User: The target is a DUF3081 family protein from Vibrio.

Target sequence: MSYKIDPNDIQHTYDLVMSRGIPTEHGRVLDGVEARVDCGDYEVYLRGYGAQVKMRGHNSYHVDYAEQALRDDFLRRVAAMAK

Starting antibody Fv, numbered sequentially along each chain: VH: EVQLQESGPSLVKPSQTLSLTCSVTGDSVYYFLWSWIRKFPGNKLEYMGYIYSEEDKYYHPSLKSRISITRDTSKNQYYLQLNSVTTEDTATYYCARELLEYWGQGTSVTVSS VL: DIVLTQSPATLSVTPGDSVSLSCRASQSDDATVHWYQQKSHESPRLLIKYVPYSTSGIPSRFSGSGSGTDFTLSINSVETEDFGMYFCQQLDPLVLTFGGGTKLEIK

Backbone model:
Amino acid sequence: MSYKIDPNDIQHTYDLVMSRGIPTEHGRVLDGVEARVDCGDYEVYLRGYGAQVKMRGHNSYHVDYAEQALRDDFLRRVAAMAK
Amino acid sequence: EVQLQESGPSLVKPSQTLSLTCSVTGDSVYYFLWSWIRKFPGNKLEYMGYIYSEEDKYYHPSLKSRISITRDTSKNQYYLQLNSVTTEDTATYYCARELLEYWGQGTSVTVSS
Amino acid sequence: DIVLTQSPATLSVTPGDSVSLSCRASQSDDATVHWYQQKSHESPRLLIKYVPYSTSGIPSRFSGSGSGTDFTLSINSVETEDFGMYFCQQLDPLVLTFGGGTKLEIK
Repeated sequence: MSYKIDPNDIQHTYDLVMSRGIPTEHGRVLDGVEARVDCGDYEVYLRGYGAQVKMRGHNSYHVDYAEQALRDDFLRRVAAMAK
Repeated sequence: EVQLQESGPSLVKPSQTLSLTCSVTGDSVYYFLWSWIRKFPGNKLEYMGYIYSEEDKYYHPSLKSRISITRDTSKNQYYLQLNSVTTEDTATYYCARELLEYWGQGTSVTVSS
Repeated sequence: DIVLTQSPATLSVTPGDSVSLSCRASQSDDATVHWYQQKSHESPRLLIKYVPYSTSGIPSRFSGSGSGTDFTLSINSVETEDFGMYFCQQLDPLVLTFGGGTKLEIK
């Protein structure tokens, strides 16, 4: 079954990586998770471990991934970082 | 635990290319941001650059014309190549992960005729 | 470009003294600094990440403070193991830069 992430964790991790990550051309990176500033119409853009998530508002998020296992691993890492 | 170890020549002649290897255990070089830093005689540190992915690398502007950072995920290693070295490139070279919380032991490189 | 100026260049103290090391940025932005300790013949060690937060395993006598252009590393009651070089580093989105260092040595 697909892992269901709390949207608040997506936001918290984005804020964490933007405040504590190493600056890159497109954002910041912390613990292998990249927070991107080129969000377009989204407010949050995170990527890493073969997956990415973009979020608009608090409930409208979309995940791109190469494989289901990578999706779930990435989202669990995002959630763990938010705590 | 994450461990990093630098390897490569200790002596390089001017105008040659310096090539160093960082061997990583405990983490995959594919997923993290990996840095090269050097310390000159006189205790000045310079952040040389990083590799995060093939499309996301950073090189210090003063080095941009002659530096290359690459990785090999199958060997879990990443590399520094510095072309056209001069005696001013004599330094101790360190590899490090992301926020520089894990550093290699450093490798001393002398550029001399 | 941001230049980090550390002062003093050398600080001679007796074990037990409390000291402050200065790191000043040439221009203000919202970035903060990290502090590293480097003892002779060792690799640098991260002490303070994102002033004021300590990294795991760092003695409580080390603390960081400051914002804007002015940052300080404080060492309360210096111990003999604390002698060595101290560097600040700013995470600037354009340039990752180090200060020139402060040498903490026994008086």

All structures and binding outcomes here are computed predictions rather than measurements.

What is the expected binding outcome of VH L33→A with VH E98→K?

Reply: Probably diminished binding, so the starting design remains the running best. VH L33 rests against target I22 and V29, while VH E98 hydrogen-bonds to the backbone of target D31 and G32. The mutant cannot be placed reliably. Lysine might seem a better neighbour for acidic D31, but losing those bonds, the leucine's hydrophobic bulk, or both may outweigh that.

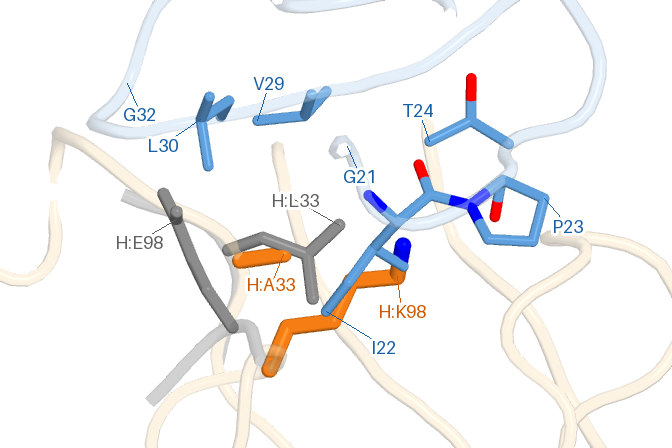
VH L33→A and E98→K overlaid on the earlier pose near target I22, V29 and G32, with old side chains gray, new ones orange and target residues blue. In every panel, a dashed line is a polar contact in that particular model; the description keeps to bonds found in a majority of the models.

User: Say we engineer in VH Y31→R. Predicted gain, loss, or no real change?

Reply: A predicted gain, and this becomes the running best. In CDR-H1, the tyrosine lies against target Y49, whereas arginine forms a salt bridge with target D73. That pairing apparently outweighs the nearby positive charge of target R77. VH Y30 takes over the Y49 contact, and VH E98 gains one with target I22.

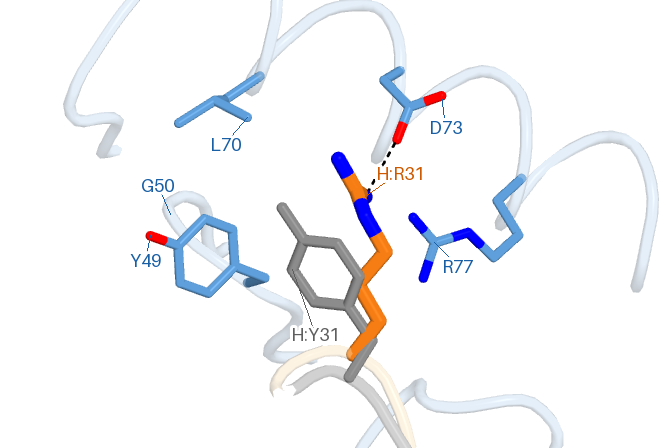
VH Y31→R with target Y49, D73 and R77.

User: Do VH S53→L and VL Y53→E together tend to improve or spoil modelled binding?

Reply: They improve it greatly in the model, and both carry forward. In CDR-H2, a serine with no stable partner becomes a leucine against the ring of target Y49. In CDR-L2, glutamate replaces tyrosine's packing against target R20 with a salt bridge. VL L96 also meets target P23. Both mutations suit their partners chemically, so neither gets sole credit.

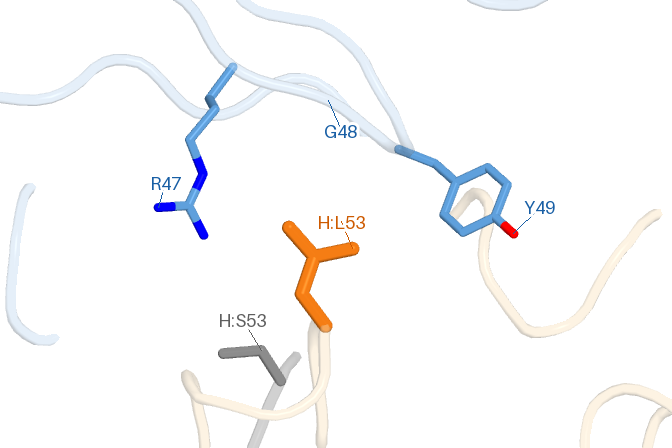
VH S53→L with target R47, G48 and Y49.

User: Give a verdict on VH F32→Y with VL P93→M: tighter, looser, or the same predicted binding?

Reply: Tighter, by prediction, and both join the running best. VH Y32 keeps the ring contact with target D31, and its hydroxyl adds a hydrogen bond to target R77. VL P93 sits against target P23, while methionine only grazes P23 and R28. VH Y52 loses a bond to the target R47 backbone. The new hydroxyl may explain the gain, but it is not tested alone.

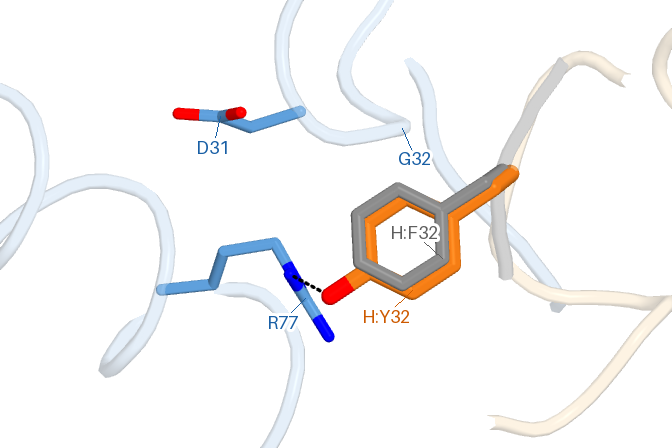
VH F32→Y with target D31, G32 and R77.

User: What outcome is expected from VH Y30→V with VH Y52→T?

Reply: Probably much diminished binding, so neither is kept. VH V30 still contacts target Y49. VH Y52, however, covers target V29, G32 and E34 and bonds to the G32 backbone, while the short threonine merely brushes target T24. VH L53 shifts from target Y49 to V29. A new salt bridge between VH E54 and target R47 seems insufficient compensation.

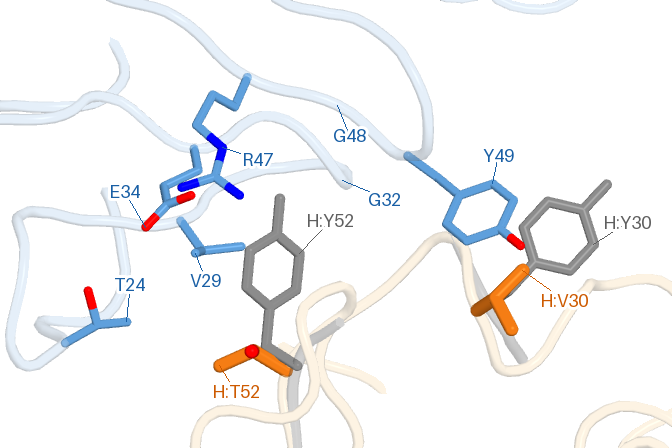
VH Y30→V and Y52→T with target V29, G32, E34 and Y49.

User: Say we introduce VH Y50→T and VL E53→D. Does the model give a gain, a loss, or no real change?

Reply: A large predicted loss, and the running best stands. VH Y50 leans on target T24, and VL E53 pairs with target R20. Both replacements are shorter and may fail to reach, but the mutant's placement is too uncertain to tell.

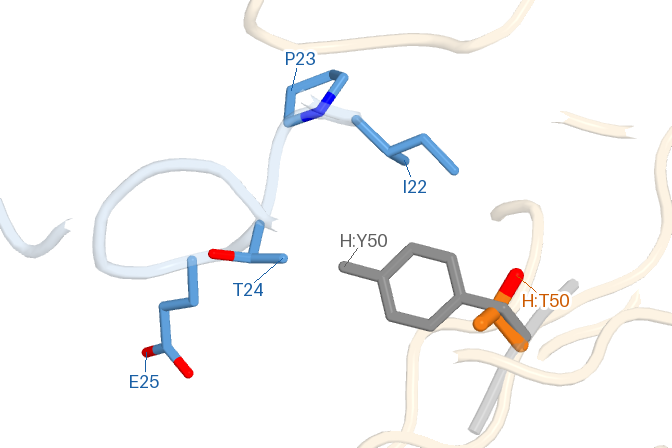
VH Y50→T overlaid on the earlier pose, with target I22, P23, T24 and E25.

User: Is VH Y52→T with VH L53→Y predicted to improve or spoil binding?

Reply: It is predicted to spoil it badly, so both are dropped. VH Y53 retains leucine's contacts with target G48 and Y49, reaches G32 and bonds to the R47 backbone, and VH E54 pairs with R47. But VH T52 holds none of its predecessor's contacts, and VH Y32 loses its bond to target R77. In this combination, the additions apparently cannot offset the losses.

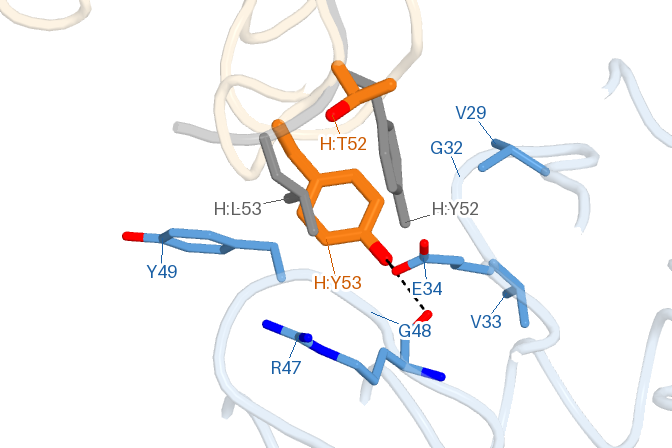
VH Y52→T and L53→Y with target G32, E34, R47 and Y49.

User: Your verdict on VL T32→L with VL M93→R: tighter, looser, or the same in the model?

Reply: Tighter in the model, making a new running best. In CDR-L1, threonine has no lasting contact, and leucine just skims target S19, R20 and R28. VL R93, like methionine, only brushes target P23. These light contacts explain little, so the benefit may be indirect: VH Y50 and Y52 gain bonds to the backbone of target E25 and R47, respectively, and VH E55 forms a salt bridge with R47.

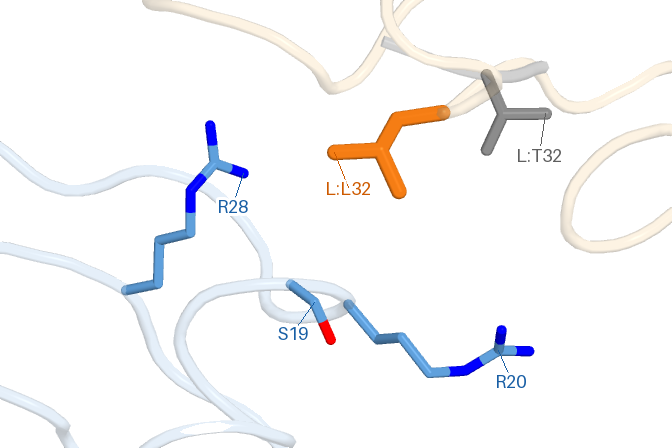
VL T32→L with target S19, R20 and R28.

User: What is the expected binding outcome of VH Y58→G?

Reply: Probably unchanged binding, and the running best keeps its tyrosine. This CDR-H2 ring lies against target E25, which glycine hardly reaches. Since removing the whole side chain makes little difference, that contact is probably peripheral.

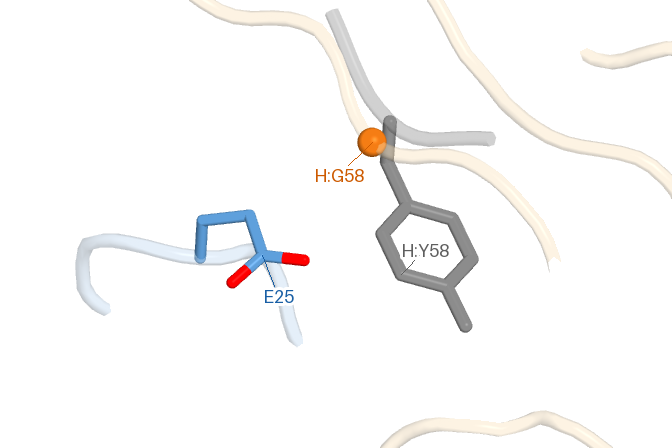
VH Y58→G with target E25.

User: Say we make VH L99→I. Expected gain, loss, or no real change?

Reply: No real change is expected, so leucine stays. At this CDR-H3 position, leucine touches target I22 and L30, and isoleucine only I22. VL L91 gains contact with I22, while VH E98 loses target V29. The hydrophobic patch seems to accept either shape at this size.

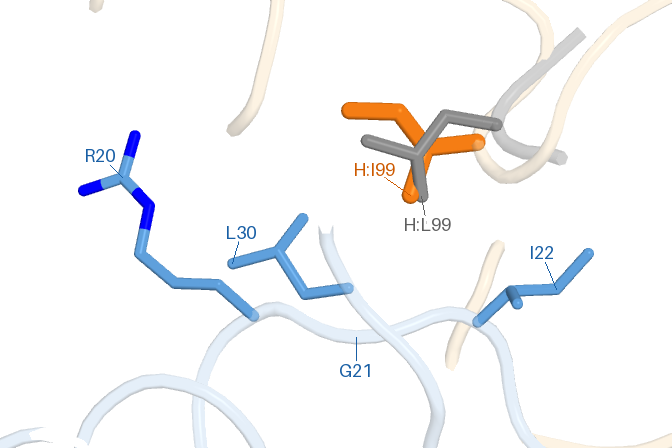
VH L99→I with target I22 and L30.

User: Does VH L33→Y tend to improve or spoil computed binding?

Reply: It spoils computed binding severely and is not kept. Tyrosine meets the same target residues as leucine, I22 and V29, but the surroundings change. VH L53, Y58 and E98 lose contact with target G48, E25 and V29, respectively, while VL L32 and L91 settle against target R20 and I22. The larger, more polar side chain plausibly pushes the interface out of register.

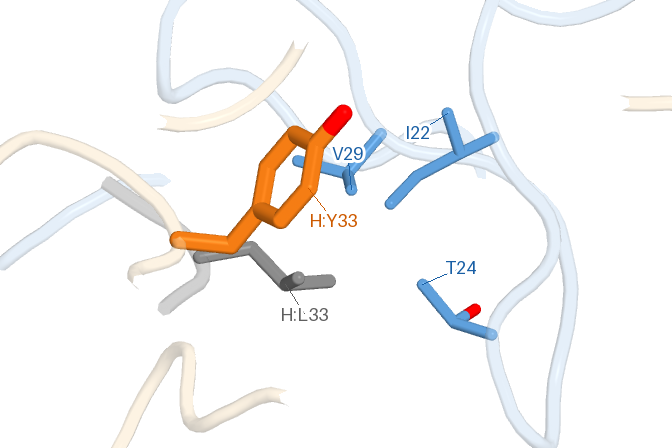
VH L33→Y with target I22, T24 and V29.

User: Give a predicted verdict on VH L33→F with VH E98→W: tighter, looser, or the same?

Reply: Far looser, by prediction, leaving the running best in place. No dependable bound structure emerges. VH L33 and E98 both adjoin target V29, so two bulky rings may crowd that spot. Tryptophan also cannot accept hydrogen bonds from the target D31 and G32 backbone as a carboxylate can.

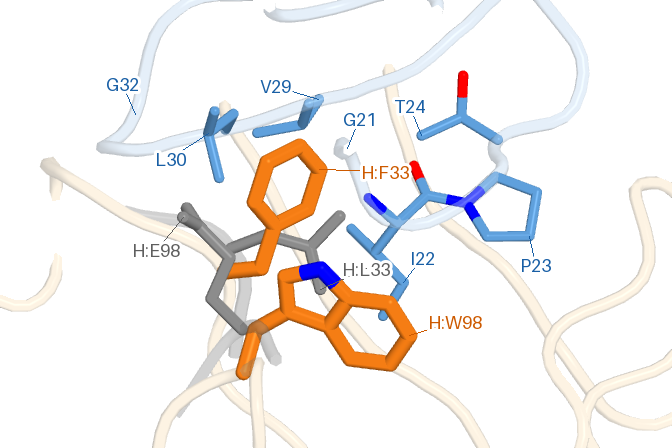
VH L33→F and E98→W overlaid on the earlier pose, with target I22, V29, L30 and G32.

User: What outcome is expected from VH Y52→T with VH L53→Q?

Reply: Probably unchanged binding, and neither carries forward. Threonine gives up tyrosine's packing and backbone bonds, only grazing target V29. VH Q53 trades target G48 for G32, stays against Y49 and bonds to its backbone. Elsewhere, VH R31 exchanges its target D73 salt bridge for a backbone bond to Y49, and VH Y50 moves from target T24 to I22 and P23. Both earlier mutants carrying VH Y52→T fare far worse, so glutamine may support a compensating arrangement.

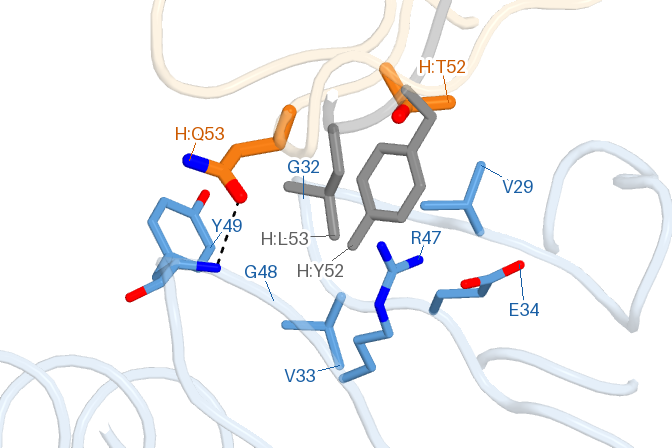
VH Y52→T and L53→Q with target V29, G32, G48 and Y49.

User: Say we engineer in VH E98→N and VL R93→S. Predicted gain, loss, or no real change?

Reply: A large predicted loss, so both are discarded. Asparagine removes the like-charge pairing with target D31 and hydrogen-bonds to that residue, but loses the G32 backbone bond and the packing along V29, L30 and D31. VL S93, like arginine, scarcely meets target P23. VH Y50, VH Y58 and VL L94 also lose contacts with target E25. Glutamate's reach may matter more than its charge mismatch, though the VL mutation could contribute.

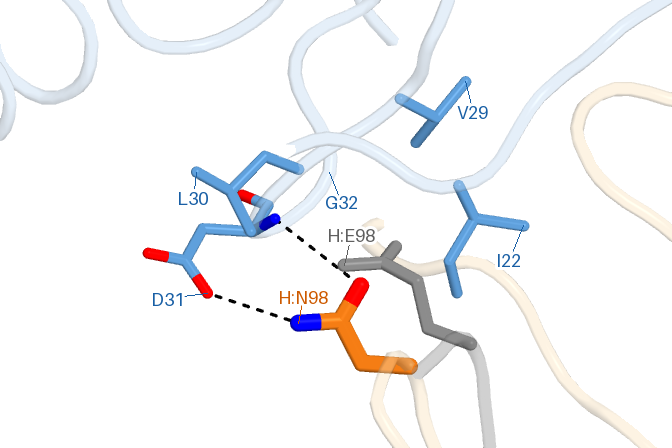
VH E98→N with target V29, L30, D31 and G32.

User: Would VH Y52→F with VL Y50→E tend to improve or spoil modelled binding?

Reply: The pair tends to spoil it in the model, and the running best holds. Phenylalanine preserves the ring packing but, lacking a hydroxyl, loses the bonds to the backbone of target G32, E34 and R47. VL E50 stays against target R20, swapping a backbone bond for a salt bridge. Some contacts with target E25 and R28 also disappear. The lost backbone bonds are a plausible cause, but the two mutations' effects cannot be separated.

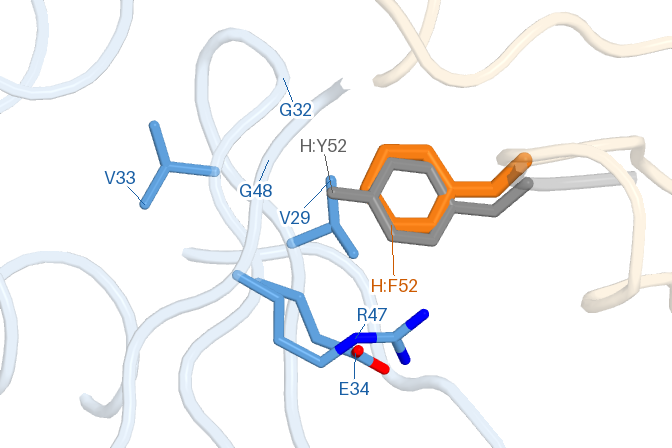
VH Y52→F with target V29, G32, E34 and R47.

User: Which design is best overall, and what does this target want from a binder?

Reply: The mutant that adds VL T32→L and M93→R is best, and it is predicted to bind far better than the start. Altogether it carries VH Y31→R, F32→Y and S53→L, with VL T32→L, Y53→E and P93→R.

Final sequence: VH: EVQLQESGPSLVKPSQTLSLTCSVTGDSVYRYLWSWIRKFPGNKLEYMGYIYLEEDKYYHPSLKSRISITRDTSKNQYYLQLNSVTTEDTATYYCARELLEYWGQGTSVTVSS VL: DIVLTQSPATLSVTPGDSVSLSCRASQSDDALVHWYQQKSHESPRLLIKYVPESTSGIPSRFSGSGSGTDFTLSINSVETEDFGMYFCQQLDRLVLTFGGGTKLEIK

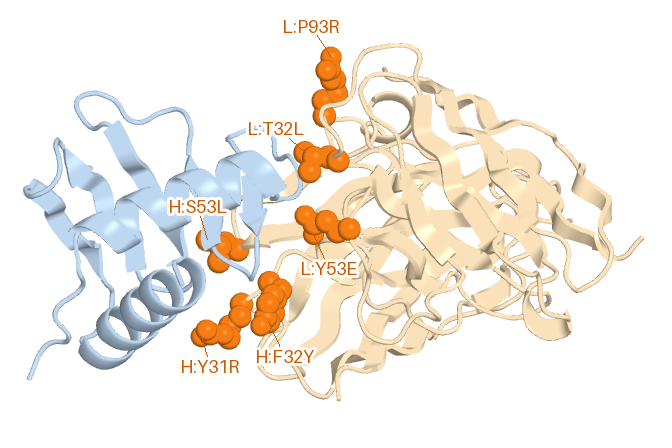
The whole final complex, with the target pale blue, the binder pale orange and side chains that differ from the start as orange spheres.

The predictions favor medium-sized aliphatic side chains against target I22, V29 and L30: leucine at VH 33, and leucine or isoleucine at VH 99. Around these, they favor side chains that reach the target's backbone, namely glutamate at VH 98 and tyrosines at VH 50, VH 52 and VL 50, though this evidence comes from paired mutations.

Further out, they favor complementary charges, with VH R31 facing target D73 and VL E53 facing target R20, along with VH L53 against target Y49. VH Y32 supplies a ring against target D31, although its bond to R77 is absent from the final model. The VH Y58 ring appears dispensable.

The predictions argue against an aromatic ring at VH 33, and against combinations that replace VH E98, even to relieve its charge clash, or that shorten VH Y50 and VL E53 together. They also disfavor giving up the ring or hydroxyl of VH Y52 without compensation, which VH Q53 appears able to supply alongside threonine.